# Shaping a minibinder against limonene-1,2-epoxide hydrolase

The target is limonene-1,2-epoxide hydrolase from Alphaproteobacteria, or possibly one domain of it.

Target sequence: MPTPIETVSAFCATFVEDGGRPAVRRWFTPTTRWVNEGISVTTGADEAIAMIDGLETSMGISTVHIDMLAIATDGTRVLTERLDRFERADGSEIGRVMIMGIFELEGDKIVEWRDYFDVTAVQKFSAG

The binder is a helical miniprotein of 67 residues.

Starting design: MEEEKEQIKKAKITLYRNYYNFKEVFGDSFDFDEAVKKMEKELDKKFGELSKEYKEEVKEELKKILK

The site on the target has three parts. One is a strand carrying I39, S40 and V41. Beside it, a helix runs from acidic D46 and E47 through M51, D53 and L55 to M59. The third is a stretch near the C-terminus, around V119 and V122.

The structures and outcomes here are all computed predictions, with no binding measurements behind them. Each round mutates the best design so far and is compared with it, and mutations carry forward only when the variant scores higher.

## The first helix and positions beyond it

Round 1: What does A11→Q/N21→I/S29→E do in the binder's first helix and the loop after it?

Prediction: The variant scores below the starting design. Originally, binder A11 rests against target E47, binder N21 hydrogen-bonds to the backbone of target I39, and binder S29 only grazes the surface. Isoleucine cannot make a side-chain hydrogen bond, but with no reliable pose and three simultaneous mutations, the cause stays open.

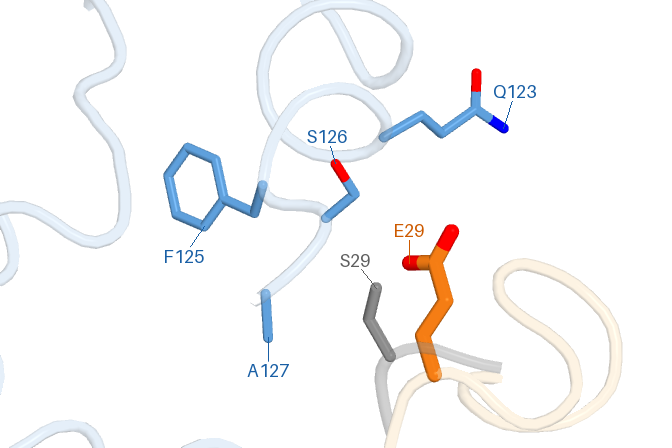
S29→E, laid onto the earlier design's pose near target Q123, F125, S126 and A127, with the old side chain gray, the new one orange and target residues blue. Dashes in these pictures mark polar contacts in a single prediction; the text counts only contacts that most of the models share.

Round 2: Does Y54→D, in the binder's third helix, matter?

Prediction: The score is essentially unchanged, and the starting design stays. Neither the aromatic ring nor the acid makes lasting contact with the target, which probably explains the indifference.

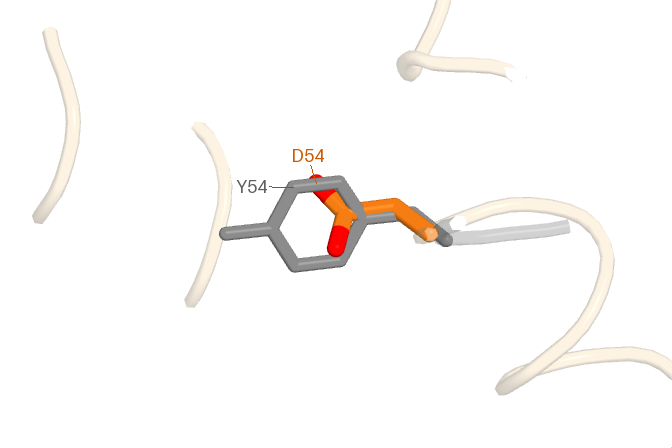
Y54→D, with no target residue close enough to be drawn.

Round 3: How does F26→A, at the end of the first helix, fare?

Prediction: It is less likely to bind, by the model. Binder F26 nestles among the target's hydrophobic M59, V122 and F125. The variant cannot be placed with confidence, but a methyl group presumably covers too little of that patch.

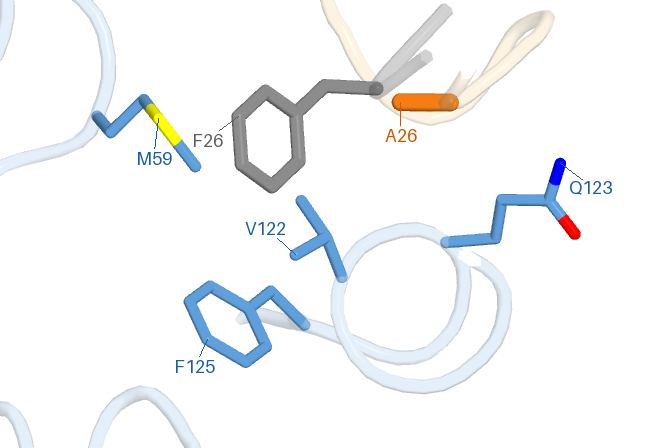
F26→A beside target M59, V122, Q123 and F125.

Round 4: What about N18→S, midway along the same helix?

Prediction: Serine is inferior by the score. Binder N18 lies against target S40 and hydrogen-bonds to the backbone of target V41. Serine is also polar but may be too short to reach, though there is no dependable pose to check.

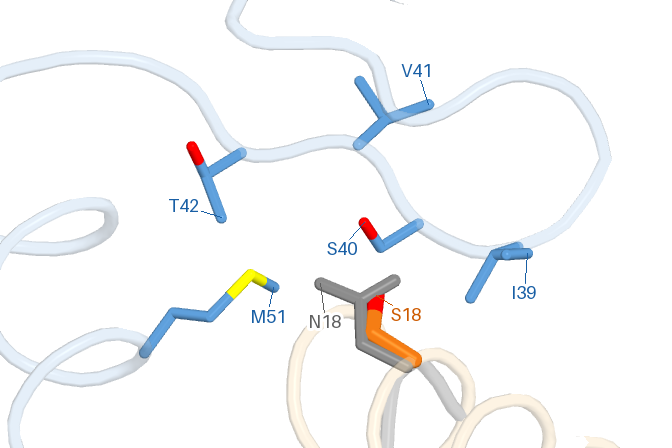
N18→S beside target I39, S40, V41, T42 and M51.

## Along the target's helix and strand

Round 5: What follows from N21→E/F30→Y/E42→A, spread over the first helix, loop and second helix?

Prediction: The trio scores below the starting design. Beforehand, binder N21 bonds to the target strand, binder F30 covers target L55, S58 and M59, and binder E42 sits near the like charge of target D53. Alanine would remove that repulsion, while the other mutations add charge or polarity beside hydrophobic residues. The variant's placement is uncertain, and these effects cannot be separated.

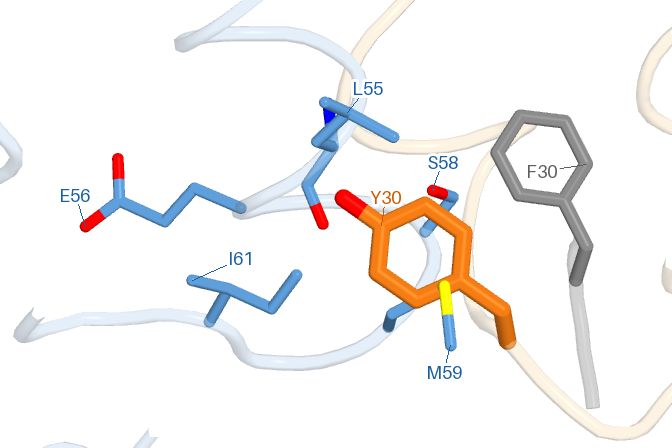
F30→Y, laid onto the earlier design's pose near target L55, S58 and M59.

Round 6: And A11→K/F26→A/K38→H, across the first two helices?

Prediction: By the model, this combination is less likely to bind. It alters the binder's alanine beside target E47, its ring on the hydrophobic patch, and its lysine along target D53, G54 and T57. No clear pose emerges. F26→A is unfavorable alone and could suffice, so little is learned about the other two.

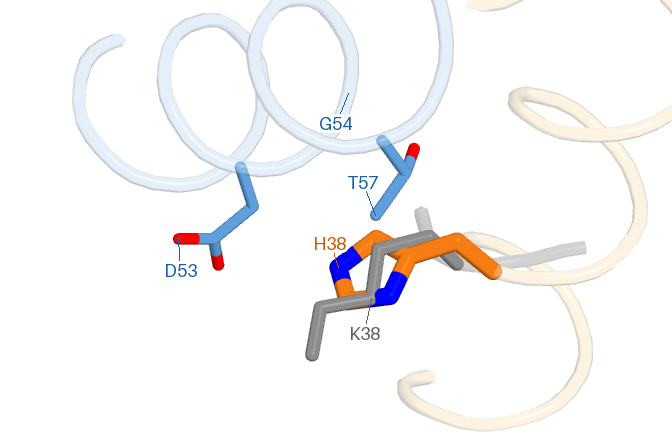
K38→H beside target D53, G54 and T57.

Round 7: What happens with K46→Y in the second helix?

Prediction: Tyrosine scores below lysine. Binder K46 forms a salt bridge with target D46, which a neutral ring cannot reproduce. Losing the charge pair is a plausible cause, although the model finds no convincing arrangement for the variant.

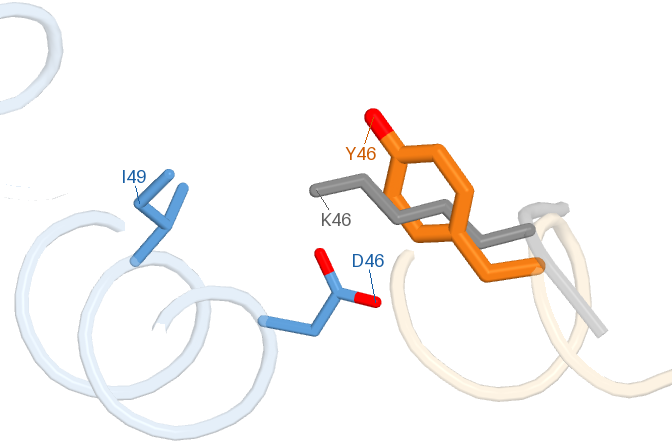
K46→Y beside target D46 and I49.

Round 8: How does Y19→F, which removes a hydroxyl from the first helix, compare?

Prediction: It is superior by the score and becomes the best design so far. Binder Y19 touches target M51 and G54 and hydrogen-bonds to the backbone of target A50. Phenylalanine keeps the packing without the bond, suggesting that the hydroxyl does not repay the cost of taking it out of water. Elsewhere, binder L15 reaches target A50, and binder F47 leaves target D46.

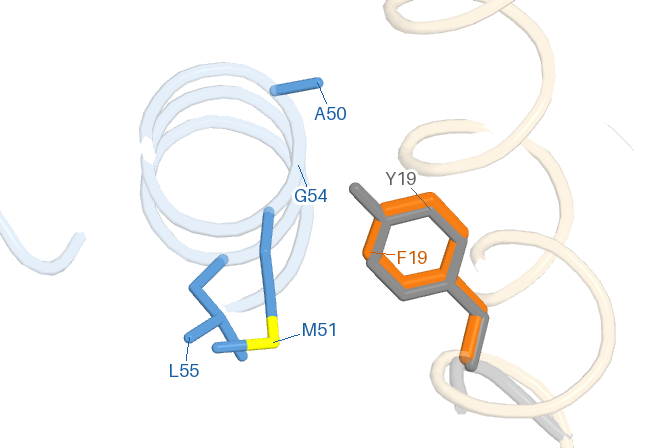
Y19→F beside target A50, M51, G54 and L55.

Round 9: What does N18→Y do in the first helix?

Prediction: The variant scores far below the best design so far. Asparagine's compact amide bonds to the backbone of target V41, and a bulky ring probably cannot fit that spacing. This remains an inference, since the tyrosine variant has no trustworthy pose.

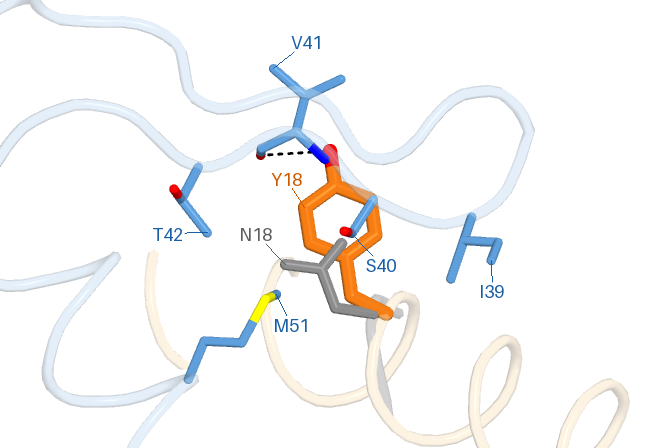
N18→Y beside target I39, S40, V41, T42 and M51.

Round 10: Where does E42→V, in the second helix, land?

Prediction: It is more likely to bind, by the model, and is carried forward. Binder E42 only brushes target D53, one acid near another. Valine settles against D53 without the charge, so relief of repulsion is a reasonable explanation. Binder L15 gives up its contact with target A50.

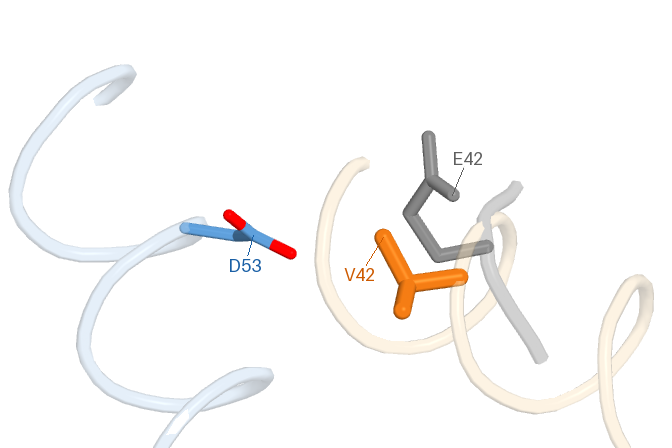
E42→V beside target D53.

## Between the strand and the hydrophobic patch

Round 11: What comes of F26→W, at the end of the first helix?

Prediction: Tryptophan scores above phenylalanine and is kept. It retains target M59, V122 and F125, adds Q123, and hydrogen-bonds to the V122 backbone. Binder F19 also gains target L55, while binder V25 gains target V122 and Q123. The larger ring, with its NH donor, appears to engage this patch more fully.

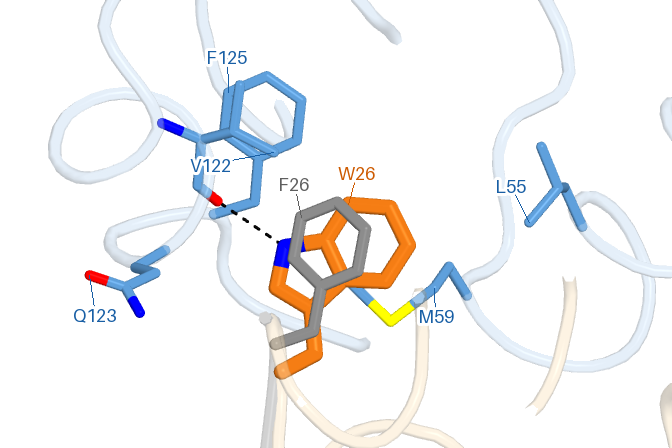
F26→W beside target L55, M59, V122, Q123 and F125.

Round 12: How does the first helix respond to N18→D?

Prediction: This version is inferior by the score, so N18 stays. Aspartate preserves the contact with target S40 and a bond to the V41 backbone, and also touches target M51. Those contacts do not explain the drop, though partly burying a charge may carry a cost.

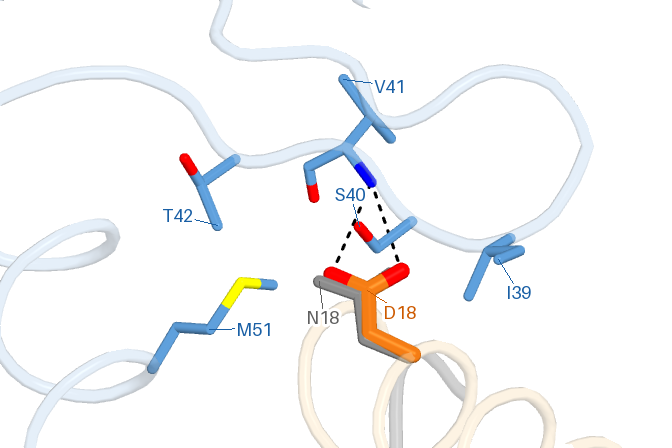
N18→D beside target I39, S40, V41, T42 and M51.

Round 13: What about F22→W, one helical turn farther along?

Prediction: By the model, it is far less likely to bind. Binder F22 sits between strand and helix, touching target I39, S40, M51 and L55. Tryptophan adds target N36 and hydrogen-bonds to S40, while binder S29 and M39 pick up contacts. However, binder T14, F19 and V25 lose target V41, L55 and V122, respectively. The bigger ring may be shifting its neighbors out of place.

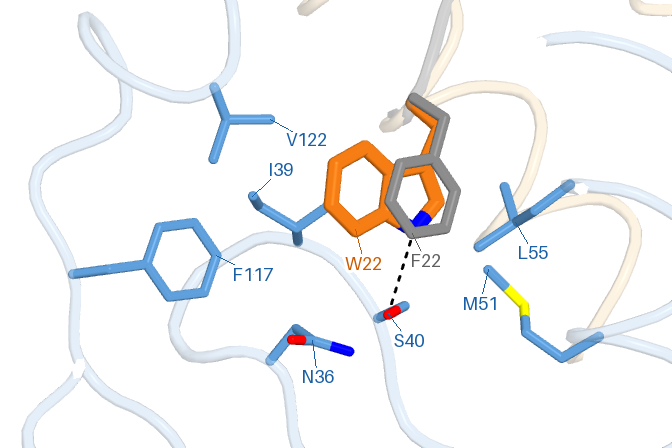
F22→W among target N36, I39, S40, M51 and L55.

Round 14: What is the effect of V25→L/W26→L/E34→K, on either side of the binder's loop?

Prediction: The set is superior by the score, and all three mutations carry forward. Binder L25 keeps target I39, V119 and Q123, loses V122, and gains a backbone hydrogen bond to Q123. Binder L26 holds target M59, V122 and Q123 without tryptophan's hydrogen bond or F125 contact. Binder K34 leans on target T57, which glutamate only skimmed, and binder F22 loses target M51. Leucines suit a hydrophobic patch, and lysine may suit the acidic target, but no single mutation can take the credit.

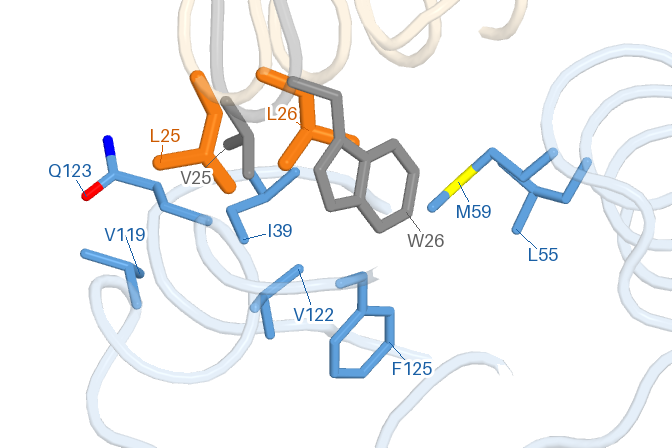
V25→L/W26→L near target I39, M59, V119, V122 and Q123.

## The target's helix and its acidic end

Round 15: How does F30→L/A35→Y/F47→H, in the loop and second helix, turn out?

Prediction: It is far inferior by the score. Binder L30 keeps target S58 but loses L55 and M59. Binder Y35 extends to target M51 from alanine's spot against G54, and binder H47 lacks phenylalanine's contact with target D46. Although binder F22 and M39 gain contacts, binder A11 loses target E47, and binder L15 and F19 lose target M51. Lost hydrophobic cover and crowding could both contribute.

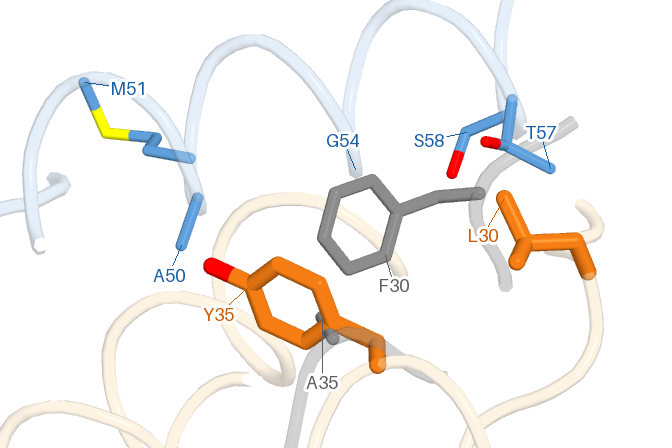
F30→L/A35→Y, with the old binder laid onto the new pose, near target A50, M51, G54, T57 and S58.

Round 16: What does A11→F do on its own in the first helix?

Prediction: Phenylalanine scores far below alanine. It reaches target D46 and A50 as well as the original E47. Meanwhile, binder F19 loses target L55, binder K38 loses target G54, and binder D31 loses a backbone hydrogen bond to target S58. A large ring at this acidic end may tilt the binder away from contacts farther along.

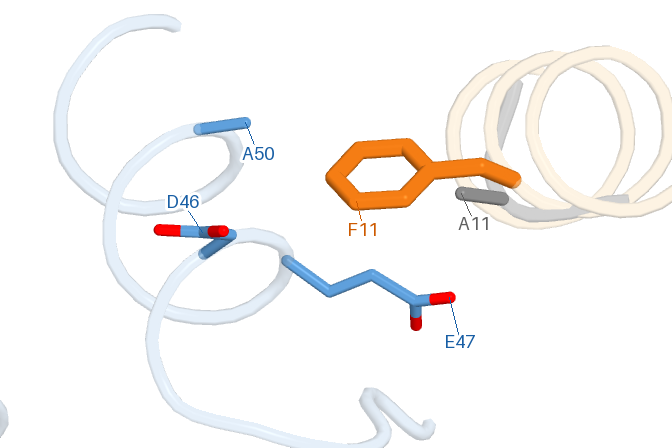
A11→F beside target D46, E47 and A50.

Round 17: And K46→L, in the second helix?

Prediction: The variant is less likely to bind, by the model. Leucine still touches target D46, but the salt bridge is gone. Together with the tyrosine result, this suggests that the positive charge is what counts here.

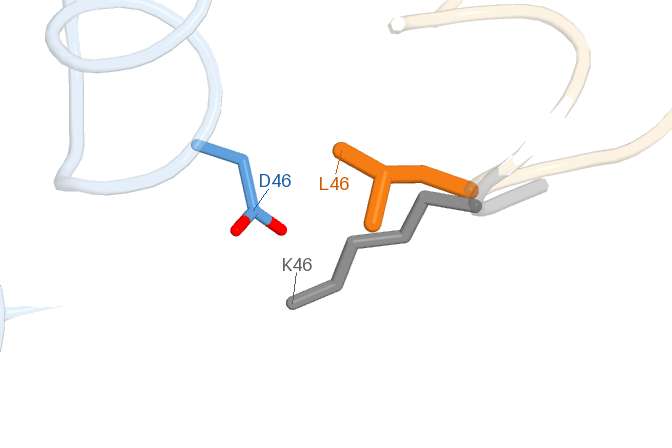
K46→L beside target D46.

## Facing the target's strand

Round 18: How does N18→D fare now that the binder carries L25, L26 and K34?

Prediction: It scores about level with the best design so far and is not adopted. Aspartate again keeps target S40 and the V41 backbone bond while adding M51. Binder F22 regains target M51, and binder D31 loses its bond to target S58. Any penalty for this charge seems to depend on the surrounding design.

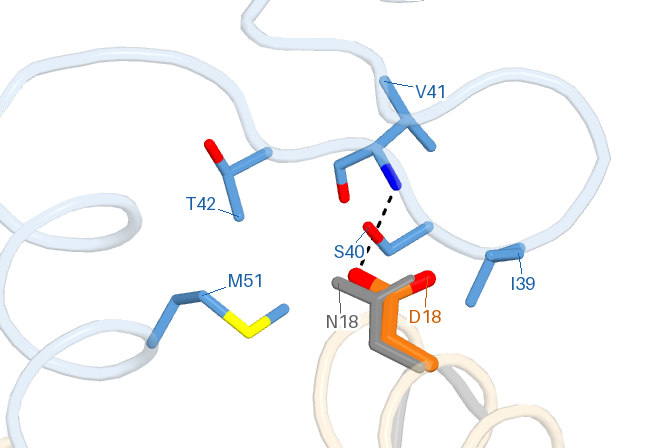
N18→D near target I39, S40, V41, T42 and M51.

Round 19: What does F22→I change in the first helix?

Prediction: The score hardly moves, and F22 stays. Of phenylalanine's target partners, I39, S40 and L55, isoleucine keeps only I39. Binder N18 gains target M51, and binder L25 loses target I39. The thinner packing does not explain the tie, but an aromatic ring appears optional here.

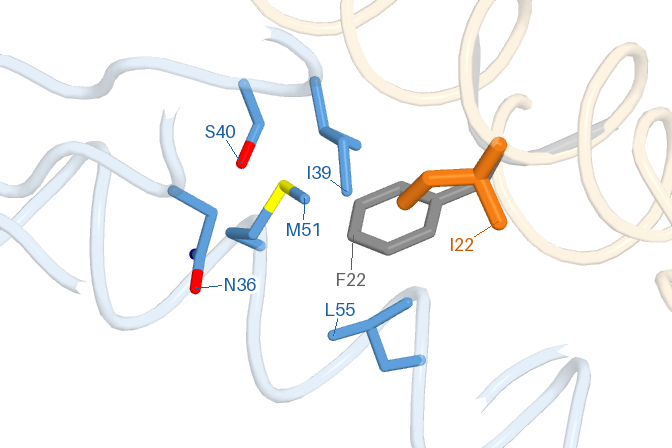
F22→I among target N36, I39, S40, M51 and L55.

## The interface as a whole

The overall best design comes from round 14 and differs from the start by Y19→F/V25→L/F26→L/E34→K/E42→V. It scores far above the starting design, and its interface is predicted with confidence.

Final design: MEEEKEQIKKAKITLYRNFYNFKELLGDSFDFDKAVKKMEKVLDKKFGELSKEYKEEVKEELKKILK

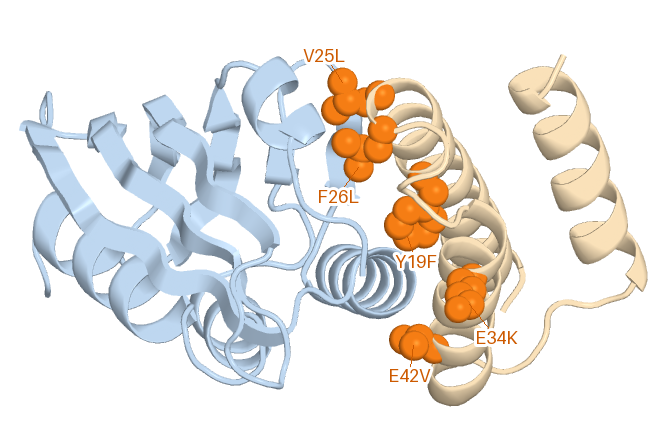
The whole final complex, with the target pale blue, the binder pale orange and the side chains that differ from the start as orange spheres.

The predictions favor a hydrophobic center, with binder L15, F19, F22, L25, L26 and F30 covering target I39, M51, L55, M59, V119 and V122. Binder position 19 prefers phenylalanine to tyrosine. Position 26 wants a substantial nonpolar side chain: tryptophan helps alone, leucine serves in combination, and alanine falls short. Position 22 accepts phenylalanine or isoleucine.

At the edges, the predictions favor compact polar residues along the strand, where binder N18 and N21 bond to the target backbone, though N21 is never varied alone. Along the acidic helix, they favor lysine at binder position 46, opposite target D46, and uncharged valine at position 42, opposite target D53.

The binder changes to avoid, by the model, are an acid at 42, a neutral residue at 46, serine at 18 and, above all, added bulk in the form of phenylalanine at 11, tyrosine at 18 or tryptophan at 22.